# Antibody variants against 7,8-dihydroneopterin aldolase

The target was 7,8-dihydroneopterin aldolase from Pseudomonadota.

Target sequence: MKGVVTIKGLEPETVIGCYDWEREIKQRLVIDLAMTTDFSAAAKSDDLPDALDYAAISEHVIAFVEGTNFQLLEALSAAIATEIFQNWPVFQLRIDIDKPGAVKTASSVGVSLTVDRADVL

Starting antibody Fv, numbered sequentially along each chain: VH: QVQLVQSGAEVKKPGSSVKVSCKASGYSFDTRSISWVRQAPGQGLEWMGRIITLFDVTNYAQKFQGRVTITADKSTSTAYMELSSLRSEDTAVYYCARLSNDPNMPNTMAYWGQGTTVTVSS VL: QSVLTQPPSASGTPGQRVTISCSGSSSNIGRNGVNWYQQLPGTAPKLLIYDNNKRPRGVPDRFSGSKSGTSASLAISGLQSEDEADYYCAAMESPLGYAVFGGGIKLTVL

This is the structural model for those sequences.
Amino acid sequence: MKGVVTIKGLEPETVIGCYDWEREIKQRLVIDLAMTTDFSAAAKSDDLPDALDYAAISEHVIAFVEGTNFQLLEALSAAIATEIFQNWPVFQLRIDIDKPGAVKTASSVGVSLTVDRADVL
Amino acid sequence: QVQLVQSGAEVKKPGSSVKVSCKASGYSFDTRSISWVRQAPGQGLEWMGRIITLFDVTNYAQKFQGRVTITADKSTSTAYMELSSLRSEDTAVYYCARLSNDPNMPNTMAYWGQGTTVTVSS
Amino acid sequence: QSVLTQPPSASGTPGQRVTISCSGSSSNIGRNGVNWYQQLPGTAPKLLIYDNNKRPRGVPDRFSGSKSGTSASLAISGLQSEDEADYYCAAMESPLGYAVFGGGIKLTVL
């Protein structure tokens, strides 16, 4: 039984971007995750240890992103995917990263990555 | 077959640095994480850090922060661990290990190098 | 000082069952799966148990693992002389995903 666990609105602050001034400051990102996983054990048992630990994943992703300094959102999204696949039983992942205020005439710009575990690992 | 082959034993003086290599084969190197673990004589296993080889993103154990540098060379499929300001207590066997890519084996060191003995003495 | 606590040694006689313990905290064993590594004298560690109680291919079913709260156990039934080794528990430390090990337990087969 496959299902999707979602986390919406993670807001790490990190160094991101190519310009010299971007290398000197931290910018707020908004990150959404959709993680395809096997629901069978949790659905049967109703036991918390059988569920994907979205609290732990949220804390890890925040800490990971805040320790990075990528230039490109595409590279950051691929690195986040690698971290999740290495540490949790996730088969497919959608990551949306928004960089609010990066373009004056847009409320936000961003990237969206959809990736299978087999394509990364 | 996944294989991790490490460089040979080294004898070092206090205050110097050592750089241990770990050459990987049998899998796509740039899509996997490599961890480094050491073991002092008669002691237990001690995790030092890891690298995501595709992005050169590292995490170090707090104890080694500032002295350890983990790098990767994708063109030779080789990871490196460099430990600086060596002391006699850094005498140990140093292992590289690759994490499993099986979704049912999260954060699991499934493949280990043979180990590299580093002796620090004056 | 190891993050996970194991007794330094254990012993048993051939054919017996021994249980090897490991104690952690809510940020490691309490949240994350426990792995066990066997280290025979003079060799690299080998994965013995992963995700609390699962055996990789080639590991005999006389090795079994369990977890309760922040504690884990490795049981070896039908003890054999070749089981004389050091045994390490390991888990991820949340949130940064560091691997943490027990201090290791030396199992002697008498």

All structures and binding outcomes here were predicted by computer, and none was measured.

## The heavy-chain loops

The first candidate, heavy V57->A, shortened a CDR-H2 side chain that rested against target F64 and F70. It was predicted to bind more weakly than the start. No reliable pose emerged, but alanine probably covered too little of these aromatic rings.

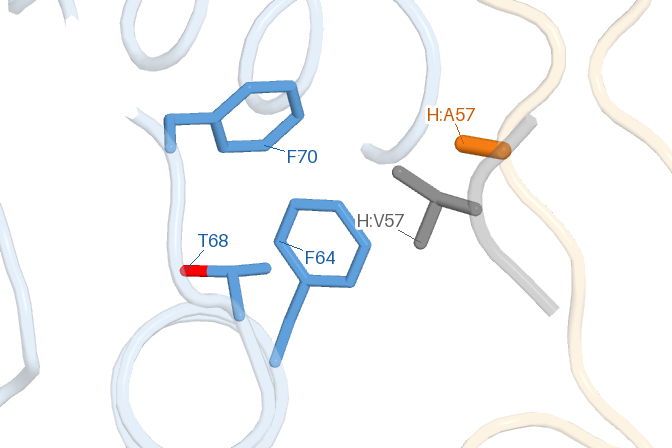
Heavy V57->A beside target F64, T68 and F70, with the old side chain in gray, the new one in orange and target residues in blue. Throughout, dashed lines are the polar contacts of just the one model drawn; a bond that most other predictions lack is treated as absent in the text.

Heavy S100->D changed a CDR-H3 serine that had no consistent contact with the target. It ranked worse and could not be placed with confidence. The contacts did not explain the loss.

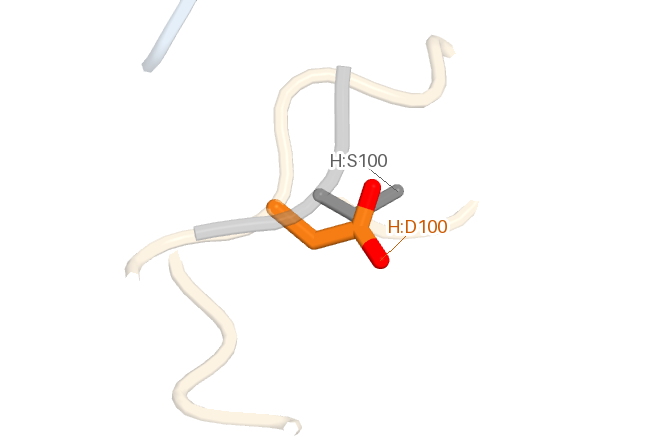
Heavy S100->D, with no target residue near enough to draw.

Heavy F55->L replaced the CDR-H2 ring lying on target F70, A78 and A79. The mutation was predicted to be damaging. Its binding geometry was uncertain, though leucine may have been a poor substitute for a flat ring spanning a phenylalanine and two small helical residues.

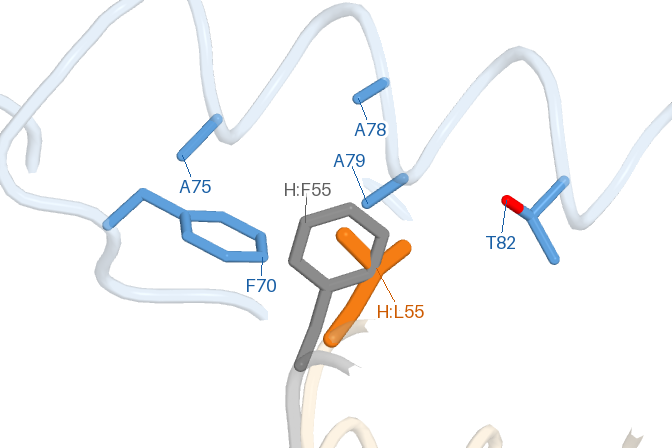
Heavy F55->L overlaid on the earlier pose, near target F70, A78 and A79.

Heavy R32->M/S33->M/R50->N/P106->S altered all three heavy loops. R32 had leaned on target L121, S33 had grazed target Q86, R50 had formed a salt bridge with target E83, and P106 had sat against target N87. The candidate was predicted to bind worse. Losing the salt bridge was a plausible cause, but without a dependable pose or separate tests, no single mutation could be blamed.

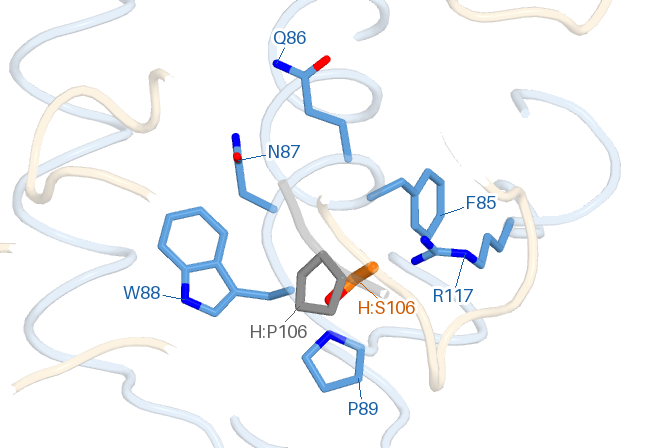
Heavy P106->S near target Q86, N87, W88 and P89.

Heavy R50->N/L99->N/N101->Q/D102->Q paired the same arginine replacement with changes in CDR-H3. L99 and D102 had lightly touched target Q86 and R117, respectively, while N101 had made a backbone hydrogen bond to target R117 and lain against target L121. This candidate ranked worse, leaving the start as the best design so far. Its pose was unresolved, and the missing partner for target E83 was again only one suspect.

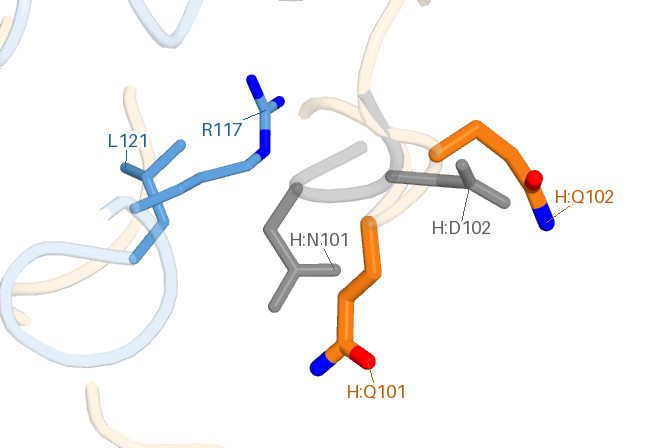
Heavy N101->Q/D102->Q overlaid on the earlier pose, beside target R117 and L121.

Heavy S33->T added a methyl group to the CDR-H1 serine that brushed target Q86. It was predicted to bind more tightly and became the best design so far. The threonine hydrogen-bonded to target Q86, while heavy T31 lost contact with target V120. The branched side chain may have held its hydroxyl in a more useful orientation.

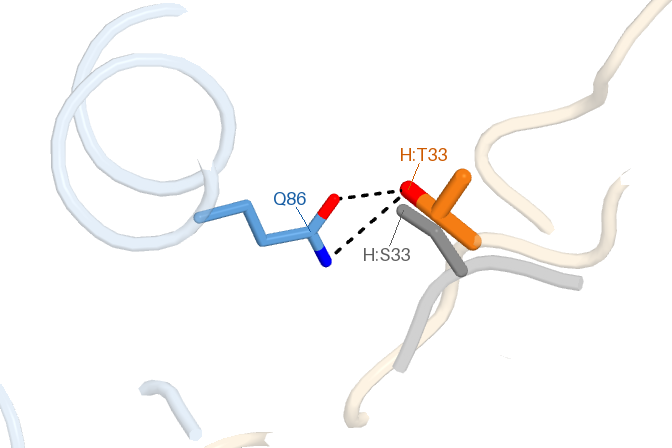
Heavy S33->T next to target Q86.

## CDR-L3 and CDR-H3

Light L96->Q put a polar amide in place of a CDR-L3 leucine that, in this design, only skimmed target H60. The mutation was predicted to be tolerated, with no gain, and was not kept. Glutamine made the same faint contact, suggesting that little depended on this side chain here. Elsewhere, heavy I52 and P106 stopped touching target E83 and W88, respectively.

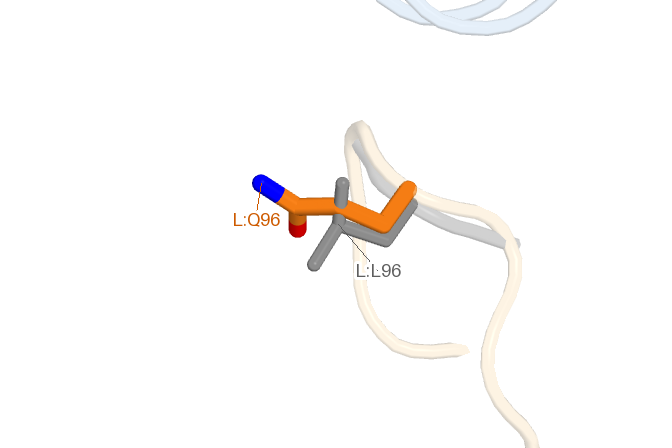
Light L96->Q, with no target residue within drawing distance.

Heavy P103->I exchanged a CDR-H3 proline that lay against target F91 and R117. It was predicted to stabilize the complex and was carried forward. Isoleucine kept both contacts and also reached target P89. Heavy N107 gained a hydrogen bond to target N87, while heavy P106 lost target W88. The larger aliphatic side chain probably covered this mostly nonpolar patch better, though freeing the backbone from proline's ring could also have helped.

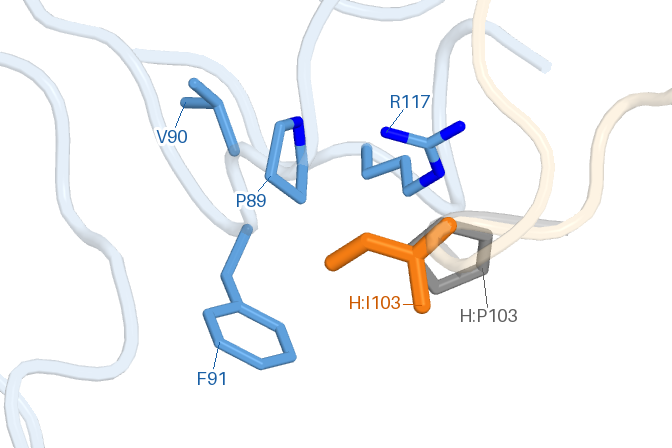
Heavy P103->I among target P89, V90, F91 and R117.

## CDR-H1 with the other loops

Heavy T31->Y placed an aromatic ring at a CDR-H1 position that no longer made lasting contact with the target. It ranked about the same and was set aside. Tyrosine reached target V120, but that contact apparently added little.

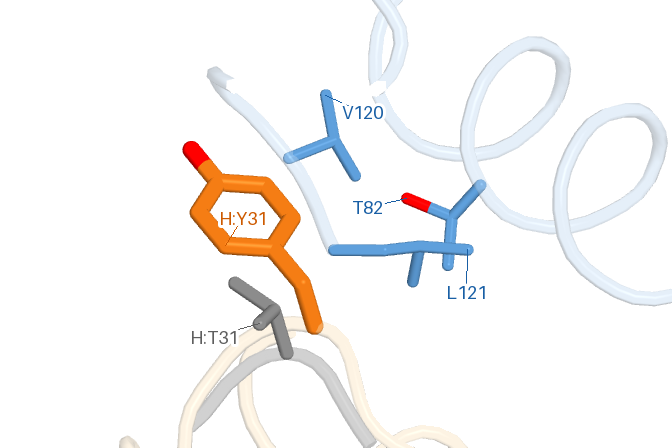
Heavy T31->Y near target T82, V120 and L121.

The next candidate combined heavy T33->Y/R50->L/D102->S with light P95->L. Heavy T33 had hydrogen-bonded to target Q86, heavy R50 had paired with target E83, and heavy D102 had grazed target R117. Light P95, in CDR-L3, had rested on target E59 and made a backbone hydrogen bond to target H60. The candidate was predicted to bind far more weakly. No trustworthy pose emerged; removing several polar contacts and a backbone-constraining proline together may have been too disruptive.

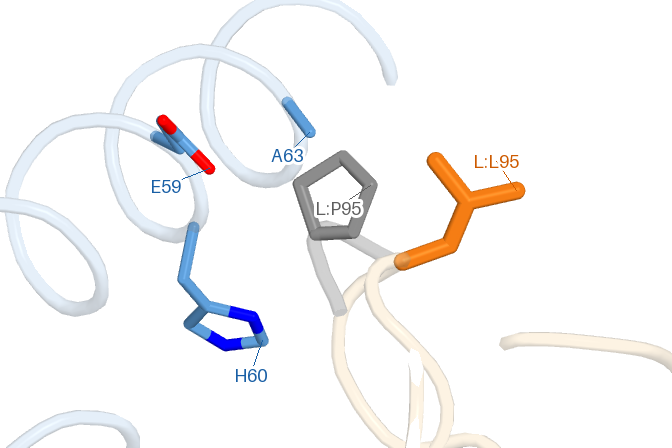
Light P95->L overlaid on the earlier pose, beside target E59, H60 and A63.

Heavy T31->I swapped the same unengaged threonine for a branched hydrophobic residue. Predicted binding was essentially unchanged, so the best design so far stood. Isoleucine found no stable partner either, although heavy D102 gained a backbone hydrogen bond to target R117. The position seemed fairly indifferent to its side chain.

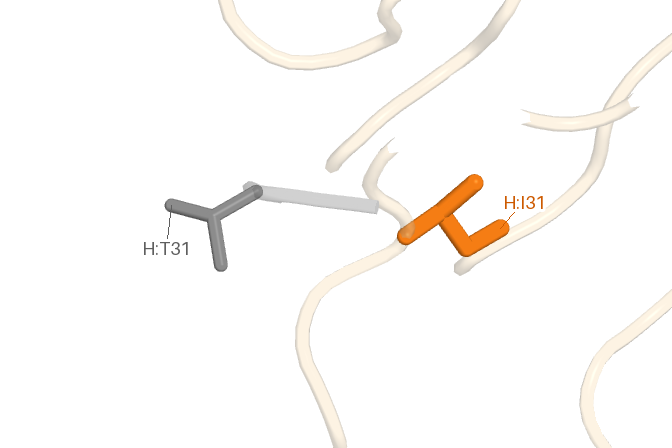
Heavy T31->I with the old binder overlaid on the new pose and no target residue near enough to draw.

Heavy T31->I/R32->Q/T33->S came together with light N32->Y in CDR-L1. Heavy R32 had leaned on target L121 and heavy T33 had hydrogen-bonded to target Q86, while heavy T31 and light N32 had no regular partners. The candidate ranked far better and became the best design so far.

Light Y32 now lay against target A56, light L96 settled on target A63 and F64, and light Y98 gained a hydrogen bond to target H60. Heavy I31 remained unengaged, and heavy Q32 and S33 only brushed target Q86. Gone were the hydrogen bond from heavy N107 to target N87, the salt bridge from light R31 to target D53, and the contact of light M92 with target W88. A ring over the small alanine may have seated the light chain better along that helix, but no candidate isolated this mutation.

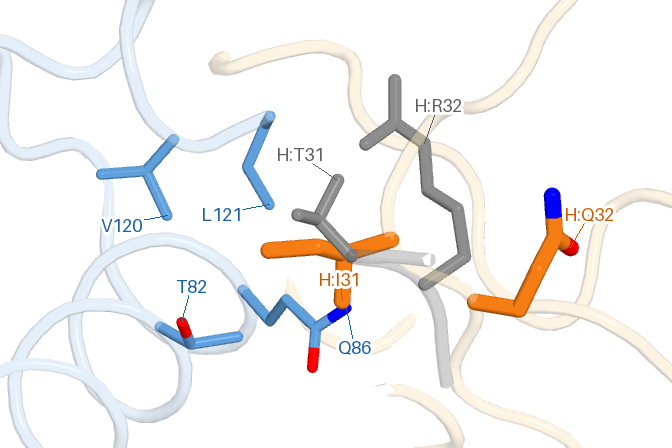
Heavy T31->I/R32->Q near target T82, Q86, V120 and L121.

## Around the target helices bearing H60 and E83

Light Y98->V removed a CDR-L3 tyrosine that pressed against target H60 and E83 and hydrogen-bonded to both. It was predicted to bind worse and was dropped. Valine made no persistent contact, probably lacking both the reach and the hydroxyl to bridge these residues. Heavy F55 picked up target T82 and light R31 regained its salt bridge to target D53, evidently without making up the difference.

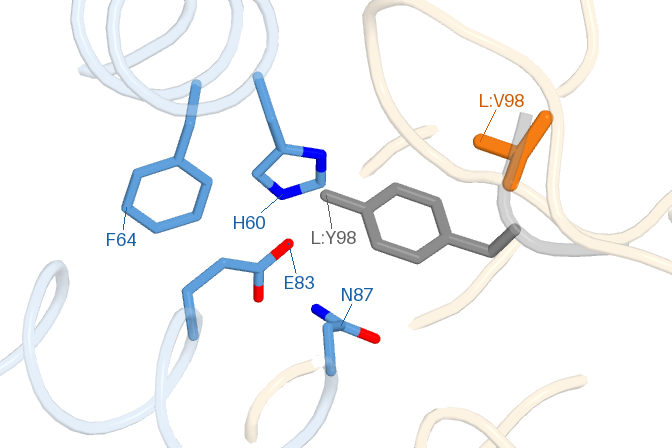
Light Y98->V near target H60, F64, E83 and N87.

Heavy V57->L/I103->P/P106->V with light L96->F reshaped four nonpolar side chains. Heavy V57 had covered target F64, T68 and F70; heavy I103, target P89, F91 and R117; heavy P106, target N87; and light L96, target A63 and F64. The combination was predicted to destabilize the complex greatly. Heavy L57 kept its partners and heavy V106 added target W88 and P89. However, heavy P103 lost target P89, light F96 lost target F64, and light Y98 lost its hydrogen bonds. Restoring proline probably contributed, given the earlier comparison at heavy position 103, but its share was unclear.

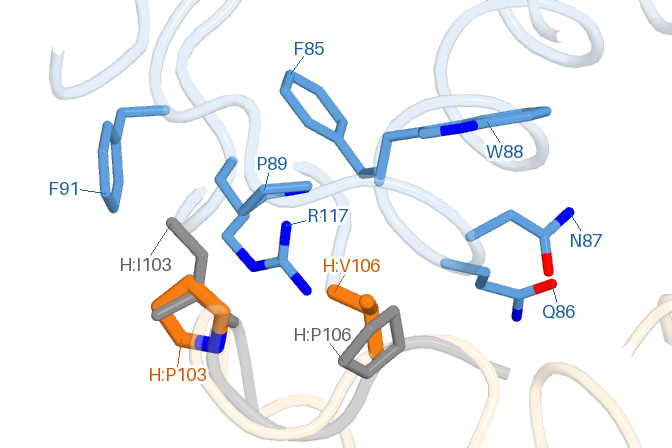
Heavy I103->P/P106->V beside target N87, W88, P89, F91 and R117.

Heavy S33->F with light R31->W/S94->T/Y98->W enlarged four side chains. Heavy S33 and light S94 had just reached target Q86 and E59, respectively. Light R31 had touched target A56 and formed a salt bridge with target E59, and light Y98 had bridged target H60 and E83. The candidate ranked far worse. Heavy F33 spread over target T82, E83 and Q86, light W31 lay on target A55 and A56, and light T94 still grazed target E59. Light W98 had no stable contact. The added packing probably could not replace the lost salt bridge and hydrogen bonds.

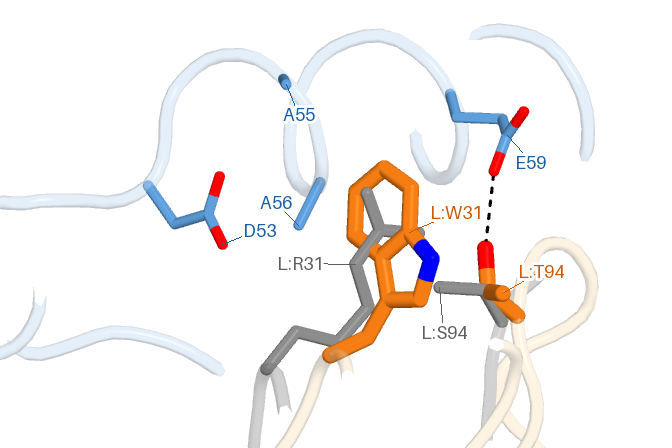
Light R31->W/S94->T near target D53, A55, A56 and E59.

Heavy R50->W replaced the CDR-H2 arginine paired with target E83. The mutation was predicted to be severely damaging. Tryptophan lay against the glutamate but offered no opposite charge. Heavy V57 lost target T68 and light L96 lost target A63 and F64, despite gains elsewhere, including a hydrogen bond from heavy S33 to target Q86. The missing salt bridge was the likeliest cause, consistent with the earlier candidates carrying asparagine or leucine here.

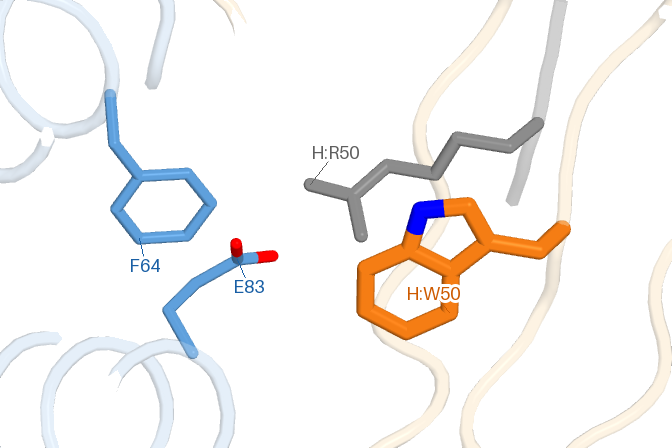
Heavy R50->W beside target F64 and E83.

## The whole interface

The best design overall carried heavy T31->I/R32->Q/P103->I and light N32->Y, with heavy position 33 back at serine. It was predicted to bind far better than the start, with a confidently modelled interface.

Final sequence: VH: QVQLVQSGAEVKKPGSSVKVSCKASGYSFDIQSISWVRQAPGQGLEWMGRIITLFDVTNYAQKFQGRVTITADKSTSTAYMELSSLRSEDTAVYYCARLSNDINMPNTMAYWGQGTTVTVSS VL: QSVLTQPPSASGTPGQRVTISCSGSSSNIGRYGVNWYQQLPGTAPKLLIYDNNKRPRGVPDRFSGSKSGTSASLAISGLQSEDEADYYCAAMESPLGYAVFGGGIKLTVL

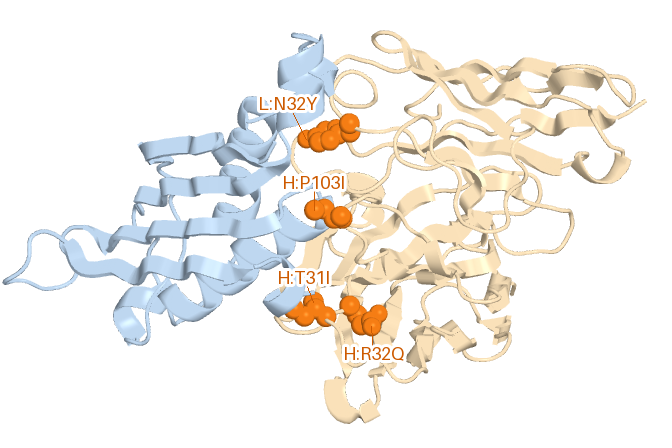
The whole final complex, with the target in pale blue, the binder in pale orange and side chains that differ from the start as orange spheres.

The predictions favored matched polar partners on the target's helices: arginine at heavy 50 for target E83, and tyrosine at light 98 between target H60 and E83. Around these they favored nonpolar cover, with phenylalanine at heavy 55 on target F70, A78 and A79, valine at heavy 57 on target F64 and F70, and isoleucine at heavy 103 on target P89, F91 and R117. Light R31 opposite target E59, light Y32 on target A56 and light L96 on target A63 and F64 also belonged to the preferred interface, though their support came only from combined mutations.

Heavy 31 tolerated varied side chains, while heavy 33 was serine or threonine in every favored design. The predictions argued against removing the charge at heavy 50, shrinking heavy 55, heavy 57 or light 98, placing aspartate at heavy 100, and trading salt bridges or hydrogen bonds for aromatic bulk.